Interviewer: Which surface of the target, a DUF642 domain-containing protein from Dyadobacter, does this 76-residue minibinder cover?

The target sequence is: MKLVQKLQIGLAIACMMFASCSKDDLQTPTPQTESVNTSSNLRVDVDAPPPFISSTKGFTGINILPANWVRNVVGGYSNNQQAYPAGVSDRFRLWGNPSIPFVQSLSVIPGATSIGSFVTVTTRGILDKSNKSSVKTKIYNLSVGKKYALKVYVSSTLPKGDPAEYSPTFAKKALLTVSNQAVSQETVVDLTNYKFCWVEKIVTFTALSPQMDFAFSASPQYPGQYACAHLFVGYGAIEKLN

The starting binder is: RRRRLLRALMPEAARALYELARRDTSEQAQYAFLWRYIRRRDPDLSTREAGILAERVLNRFRLRFYDRDGRFVPGR

Folding the sequences together gives this model.
């Protein structure tokens, strides 16, 4: 368990935190705009950076999202943070709030080195996107035409004591979308038989641009029922297939 | 372990990444910088292993220095 938490902020800038602990120099980057010349000009001795998607790990809180994740309003999803919050929860509590524990805590994800937190979205709608929140991030470093696998984990729980909803229900579906401005691919995960536990889903897609959006939302069993669903994206979640 | 080596050099990487962020570089460029830095410091790491470490570093850096709207906030 190194560090991550071992080496802390104390070294403010230096702390980037881990520990975790790499070569050469860095030569001070001469921060150029866009560091542009890095990969495009050195084809002889450069491996391109691997595909990249940000983890859902972050500080817990209502309407607080992990680094590089933002609220998604594309396609009509609600931007009403009061009615349909999105944010970061831990295994025990909605938004990490001790006053809103889950009726049963979520299981750990096997093989994850550390899972402290993940994204949560809320919903009252099946087809009505304005009655649900969504979050999104970008997937970078894609080679157009190549296939990729994105491994994520989704779940639903039942919060207790949430002042926003007296009678919450489980989400029936998690909705995972990979898209760009021209096309959208949706994958649906049925959560009906998986309460309080994580379901692994591998989303395969062909890259249609060097960056694509990845978005998450959920649906309840019946319209009007309030539910929340959770998404965990760990490090190394996306991998080029060929 | 490799993380101990990275820890010893993190101050320089963190400072460089801070300067990149201050100049409004993209998260993609920040990731590429970290990935290259890691691979040069430990050439036995595969592309994927170095990528995973770069993801961890970038996530923590942006949680510390970016606000919820994705703006760099150096005094945070």
């Amino acid at each position: 368990m190194k560090l991550v938490q071992k080496l802390q902020i104390g070294l403010a800038i230096a702390c980037m935190m881990f520990a975790s602990c790499s070569k050469d120099d860095l030569q001070t980057p001469t921060p150029q705009t866009e560091s542009v010349n890095t990969s495009s000009n050195l084809r002889v001795d450069v491996d391109a950076p691997p595909p990249f998607i940000s983890s859902t790990k972050g500080f817990t809180g209502i309407n607080i999202l992990p680094a590089n994740w933002v609220r998604n309003v594309v396609g009509g999803y609600s931007n009403n943070q009061q009615a349909y919050p999105a944010g970061v929860s831990d295994r025990f509590r909605l938004w990490g709030n001790p006053s809103i524990p889950f009726v049963q805590s979520l299981s750990v994800i096997p093989g994850a080195t550390s899972i402290g937190s993940f994204v949560t979205v809320t919903t009252r709608g099946i087809l009505d996107k304005s009655n649900k929140s969504s979050v999104k991030t970008k997937i970078y470093n894609l080679s157009v035409g190549k296939k990729y696998a994105l491994k994520v984990y989704v779940s639903s729980t039942l919060p207790k004591g949430d002042p926003a909803e007296y009678s919450p229900t489980f989400a029936k579906k998690a909705l995972l979308t990979v898209s760009n401005q021209a096309v959208s691919q949706e994958t649906v995960v049925d959560l009906t038989n998986y309460k309080f536990c994580w379901v692994e889903k591998i989303v395969t897609f062909t890259a249609l641009s060097p960056q694509m959006d990845f978005a998450f939302s959920a649906s309840p069993q019946y319209p009007g029922q309030y539910a929340c669903a959770h998404l965990f994206v760990g490090y190394g979640a996306i991998e080029k297939l060929n | 372990r490799r993380r101990r080596l990275l820890r010893a050099l993190m101050p320089e990487a963190a400072r460089a990444l801070y300067e990149l962020a201050r100049r409004d570089t993209s998260e993609q460029a920040q990731y590429a910088f970290l990935w290259r830095y890691i691979r040069r410091r430990d050439p036995d790491l595969s592309t994927r292993e170095a990528g995973i470490l770069a993801e961890r570093v970038l996530n923590r850096f942006r949680l510390r220095f970016y606000d919820r709207d994705g703006r760099f906030v150096p005094g945070r």

Designer: Mostly loops. Binder helix 2 lies against the target's proline-rich stretch from Asp47 to Phe52 and reaches Tyr140. Helix 3 covers target Phe52, Tyr235 and Gly236 and extends toward Phe59 and Asn68. All structures and outcomes here are model predictions, untested by experiment.

Interviewer: With the starting binder as the current lead, what does R60M do?

Designer: Arg60, in helix 3, has no stable target contact. The edit is predicted to be harmless but brings no gain, so it is not kept. The binder shifts, and methionine finds no partner either.

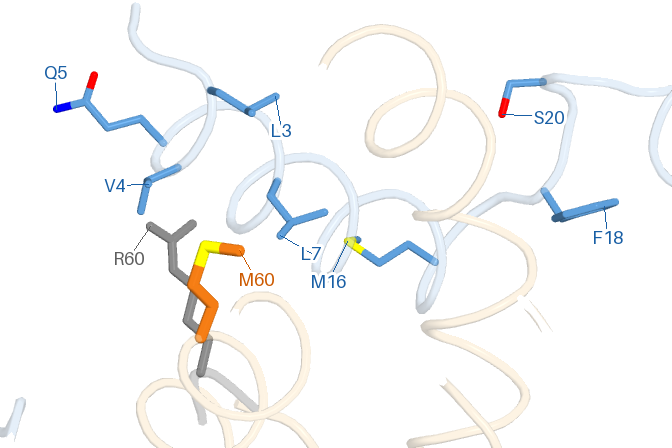
R60M near target Leu3, Leu7, Met16 and Phe18, with the old side chain gray, the new one orange and target residues blue. Throughout, dashed lines are the polar contacts of just the one model drawn; some don't hold up in repeat predictions, and the text doesn't count them.

Interviewer: And P11R+F33W+I38A?

Designer: These positions in helices 1 and 2 also lack lasting contacts. The design scores level with the current lead, which stays. The new side chains engage nothing steadily, and the shifted binder's Leu63 leaves target Phe59 at no apparent cost.

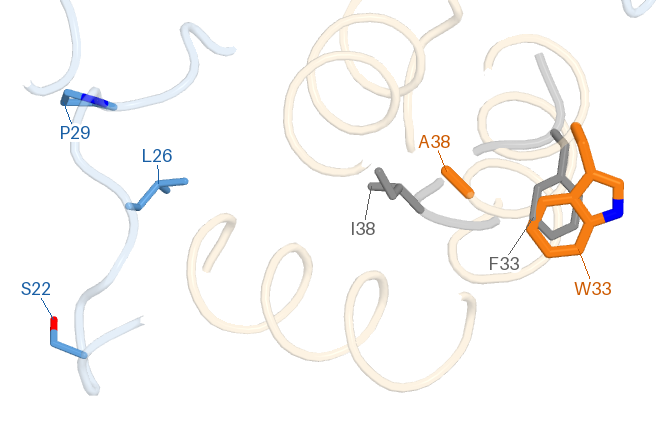
F33W and I38A, with target Ser22, Leu26 and Pro29.

Interviewer: What about Q28A?

Designer: Gln28, in helix 2, rests against target Tyr140 and hydrogen-bonds to Asn141 and Gln211. The edit is expected to enhance affinity, and this design becomes the current lead. Alanine gives up the hydrogen bonds but still meets Tyr140 as the binder shifts. Those bonds may not repay the cost of immobilizing and desolvating glutamine, whereas a methyl group fits cheaply against an aromatic ring.

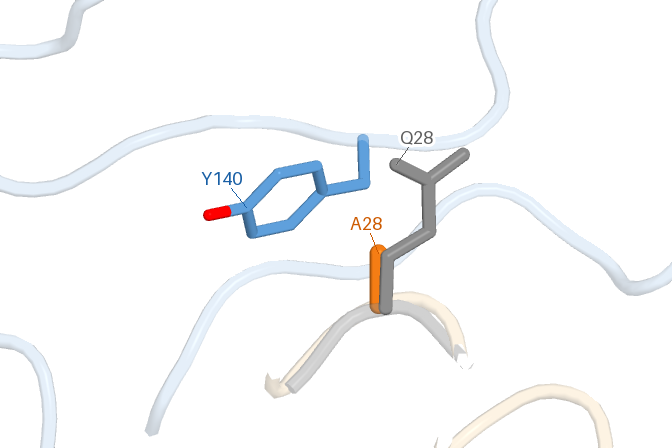
Q28A beside target Tyr140, with the old binder overlaid on the new pose.

Interviewer: How does E55M+L58M+L63W fare?

Designer: All are in helix 3. Glu55 lies against target Phe52 and Tyr235 and hydrogen-bonds to the Gly236 backbone. Leu58 meets target Phe52, and Leu63 meets target Gly58 and Phe59. The design scores far below the current lead. Met55 keeps the aromatic contacts without the hydrogen bond, Met58 only grazes Phe52, and Trp63 keeps leucine's partners. Binder Glu27 also trades target Tyr140 for Phe52, Ser54 and Asn68. The lost backbone bond and looser packing are plausible causes, though neither is isolated.

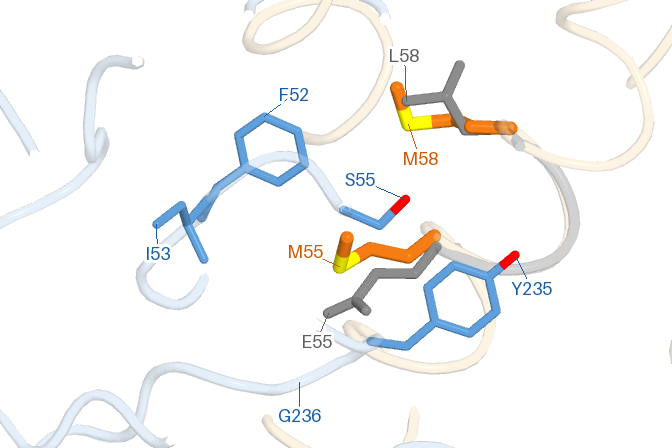
E55M and L58M near target Phe52, Tyr235 and Gly236, with the old binder overlaid.

Interviewer: What happens with Y31L+R48Y+E55F?

Designer: Tyr31, in helix 2, covers target Pro49, Pro50 and Phe52. Arg48, in helix 3, bonds to the target's Gly236 backbone and forms a salt bridge with Glu239, while Glu55 holds that same backbone. The combination is predicted to be severely damaging. No reliable binding arrangement emerges, so I can only suspect the loss of tyrosine's ring packing or the polar anchoring.

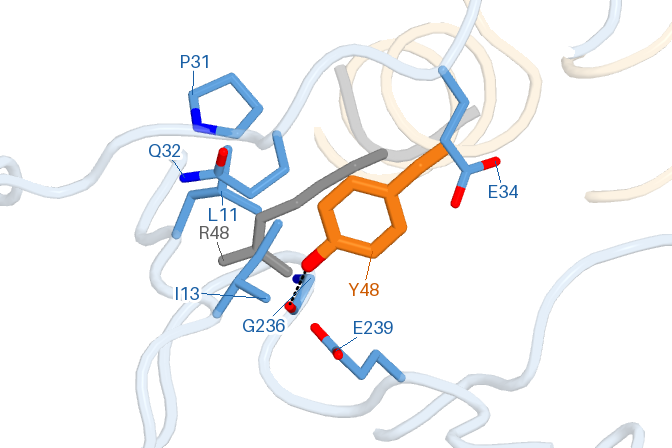
R48Y, with target residues including Gly236 and Glu239.

Interviewer: And W35M alone?

Designer: Trp35, in helix 2, spans target Asp47, Ala48, Pro49 and Pro50. The edit is expected to reduce affinity sharply, and the binder can no longer be placed with confidence. A flexible methionine probably cannot replace the broad, flat face that an indole offers to prolines.

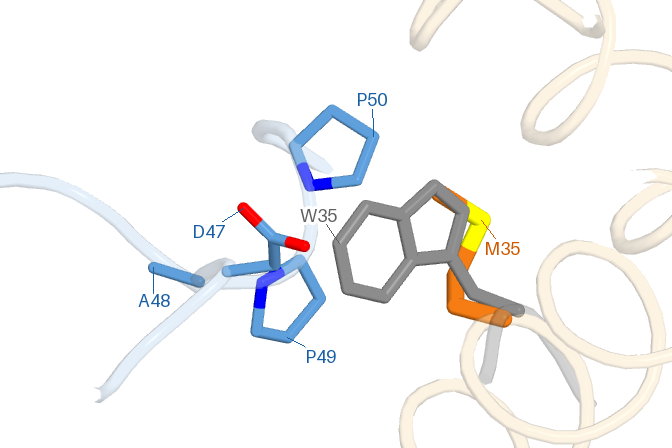
W35M laid onto the earlier pose, beside target Asp47, Ala48, Pro49 and Pro50.

Interviewer: What does R48D do?

Designer: It reverses the charge of the arginine that meets target Gly236 and Glu239. This is predicted to be tolerated, with the current lead unchanged. Aspartate makes no lasting contact in the shifted complex, suggesting that arginine's bonds add little, perhaps because water competes for them.

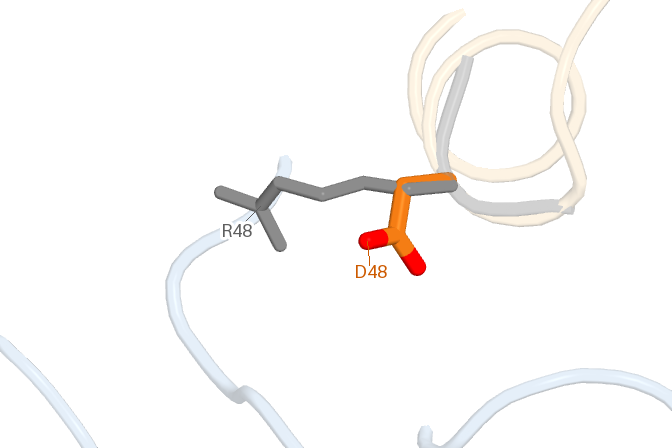
R48D, with the old binder overlaid on the new pose.

Interviewer: How about R39G+N59M+R62S?

Designer: Arg39, in helix 2, forms a salt bridge with target Asp47. In helix 3, Asn59 and Arg62 hydrogen-bond to target Tyr235 and Asn68, respectively. The design underperforms in silico and docks differently. Met59 lies against target Lys57, Ile115 and Tyr235, while Gly39 and Ser62 merely brush target Val44 and Ala67. The new packing apparently fails to replace the polar bonds, and glycine may also loosen the helix.

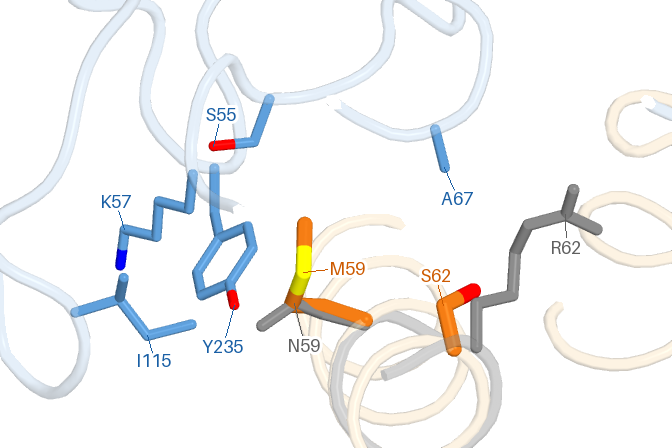
N59M and R62S near target Lys57, Ala67, Ile115 and Tyr235, with the old binder overlaid.

Interviewer: And E55Y+R56K+L58F?

Designer: These helix 3 residues face the target's aromatic rings: Arg56 meets Tyr235, Leu58 meets Phe52, and Glu55 meets both. The design scores far below the current lead and has no dependable docked structure. Added rings may crowd this patch, and glutamate's backbone bond is presumably lost.

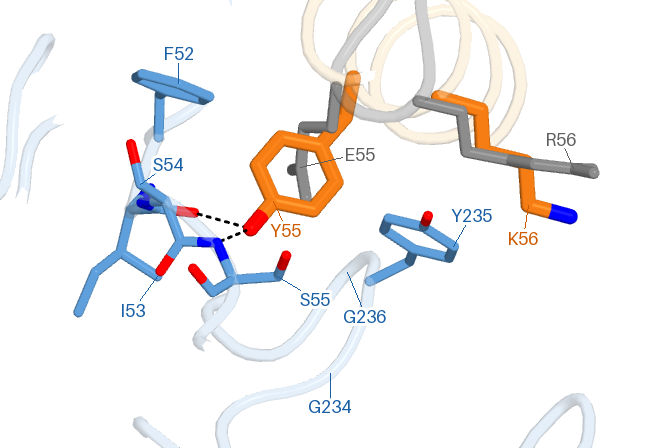
E55Y and R56K, with target Phe52, Tyr235 and Gly236.

Interviewer: What comes of S46L+G51M+L63V?

Designer: Ser46, in a loop, has no regular partner. In helix 3, Gly51 grazes target Pro50, and Leu63 covers target Gly58 and Phe59. The set is predicted to be harmful. Met51 now presses against Pro50, and Val63 retains only Phe59. Binder Trp35, Thr47 and Arg48 lose their packing against target Ala48, Pro50 and Gly236, respectively. Methionine may wedge its neighbors away, though valine's shorter reach could also matter.

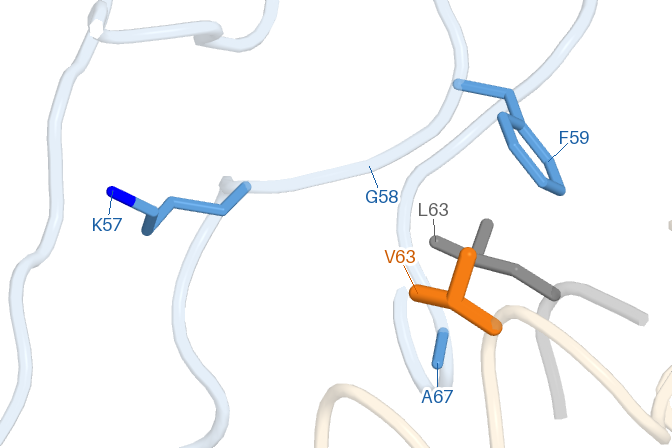
L63V, with target Lys57, Gly58, Phe59 and Ala67.

Interviewer: What about Y31M+W35L+E55T?

Designer: Tyr31 and Trp35 cover the target's prolines, and Glu55 reaches its Gly236 backbone. A large reduction in affinity is expected, with no trustworthy placement of the binder. That agrees with W35M, although any of these edits could contribute.

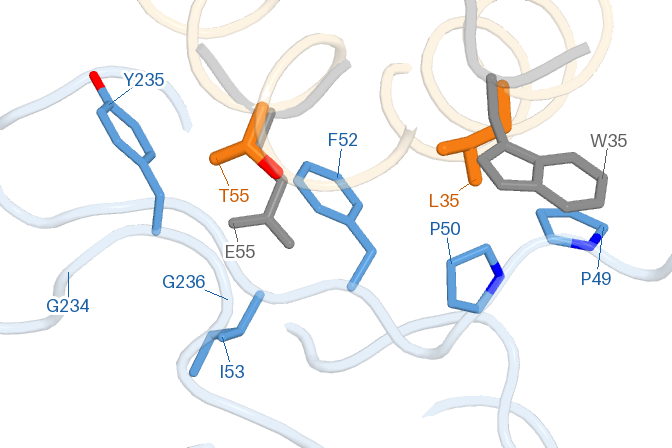
E55T and W35L laid onto the earlier pose, near target Pro49, Pro50, Phe52 and Tyr235.

Interviewer: How does R1S+R60A+R68Q fare?

Designer: Arg1, at the N-terminus, and Arg60 have no stable partners, while loop residue Arg68 leans on target Ile64. The design outperforms the current lead in silico and replaces it, carrying Q28A along. The binder shifts, and Gln68 keeps Ile64 while adding a hydrogen bond to the target's Leu65 backbone. An amide suits exposed backbone, which may explain the gain, but so might the reduced positive charge. No single edit can take the credit.

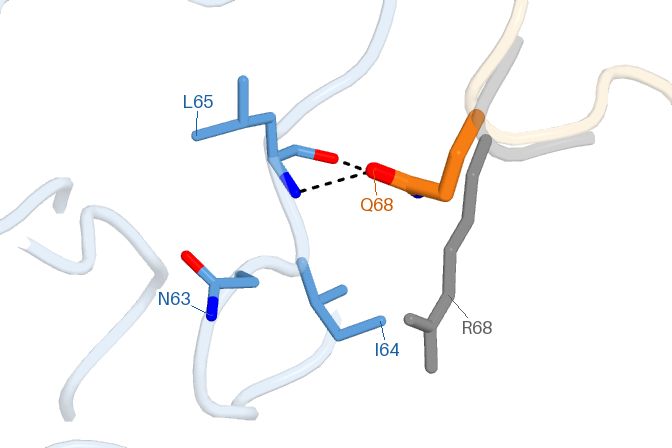
R68Q beside target Asn63, Ile64 and Leu65, with the old binder overlaid.

Interviewer: And A16M+R36Q+F61P?

Designer: Ala16, in helix 1, has no steady partner. Arg36, in helix 2, bonds to the target's Asp47 backbone, and Phe61, in helix 3, brushes target Met17. The design is predicted to be very harmful. It docks differently, with none of the new residues holding a contact. Proline probably disrupts helix 3, and losing arginine's bond may add to that.

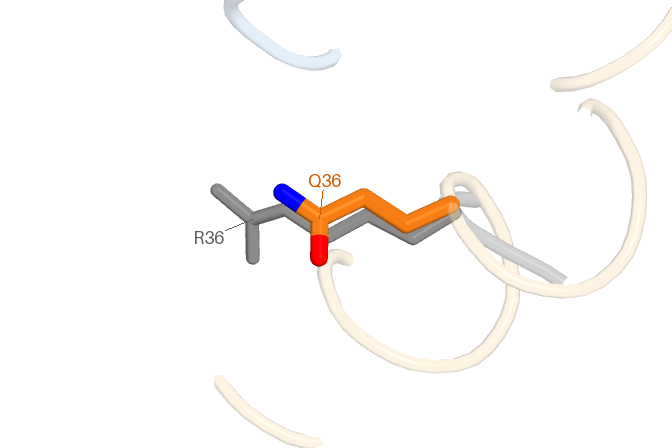
R36Q, with the old binder overlaid on the new pose.

Interviewer: What happens with L6F+Y31S+R56M?

Designer: Leu6, in helix 1, makes no lasting contact. Tyr31 covers target Pro50 and Phe52, and Arg56 lies along target Tyr235. The design scores below the current lead. Phe6 stays unengaged and Met56 keeps Tyr235, but Ser31 loses Pro50, and binder Ile52 slips off Tyr235. Removing the ring at position 31 is a likely contributor.

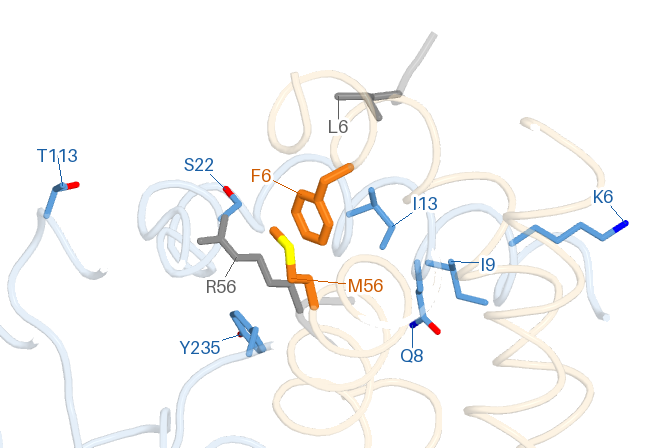
R56M and L6F, with target residues including Ile9, Ile13 and Tyr235.

Interviewer: What does R7E do?

Designer: Arg7, in helix 1, has no persistent target contact. The reversal is predicted to be tolerated, and the current lead stays. The binder shifts, but glutamate also goes unpartnered, which may be why its charge matters little.

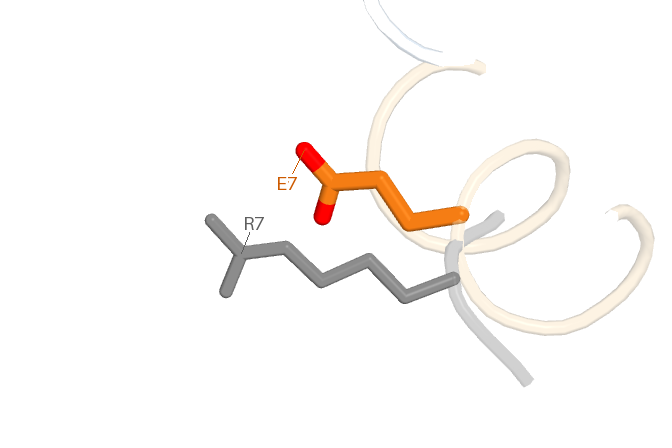
R7E, with the old binder overlaid on the new pose.

Interviewer: And R4A?

Designer: Arg4, also in helix 1, likewise lacks a steady partner. The design scores about even with the current lead and is not adopted. Despite a shift, alanine gains no contact, so this side chain seems dispensable.

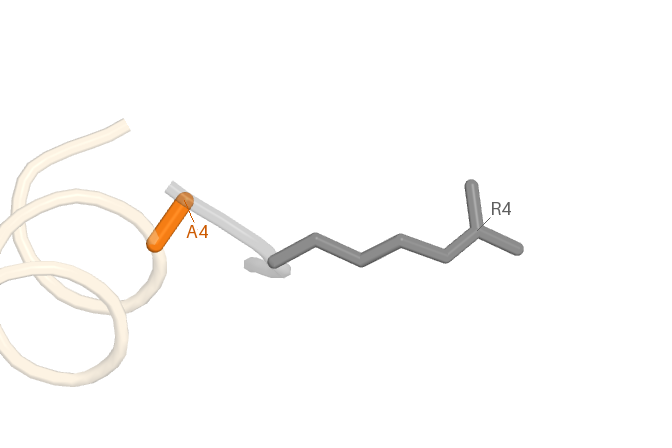
R4A, with the old binder overlaid on the new pose.

Interviewer: Which design comes out best overall?

Designer: The one carrying R1S+Q28A+R60A+R68Q, which scores far above the start and has a confidently predicted interface.

Its sequence is: SRRRLLRALMPEAARALYELARRDTSEAAQYAFLWRYIRRRDPDLSTREAGILAERVLNAFRLRFYDQDGRFVPGR

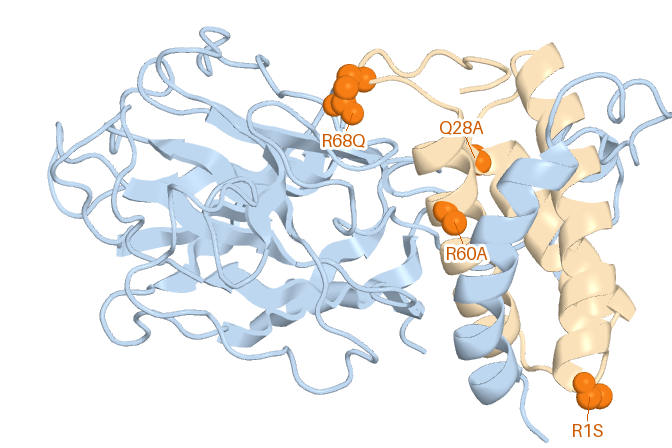
The final complex, with the target pale blue, the binder pale orange and side chains changed from the start as orange spheres.

Interviewer: So what does this target want from a binder?

Designer: The predictions favor aromatic faces over its proline-rich loop: most clearly binder Trp35, and probably Tyr31. Around target Phe52, Tyr235 and Gly236, they favor Glu55 for its backbone hydrogen bond and Leu58 for aliphatic packing, though both change only in combined edits. They prefer a small alanine at binder position 28 and, less certainly, glutamine at 68. Grouped edits also support keeping the binder's polar Arg36, Arg39, Asn59 and Arg62, along with Gly51 and Leu63.

They disfavor shrinking the aromatic side chains, adding bulk at binder positions 51, 55 or 58, and placing proline in helix 3. Binder positions 4, 7, 48 and 60 tolerate the single edits tried, so even a modelled salt bridge like that of Arg48 need not carry the interface.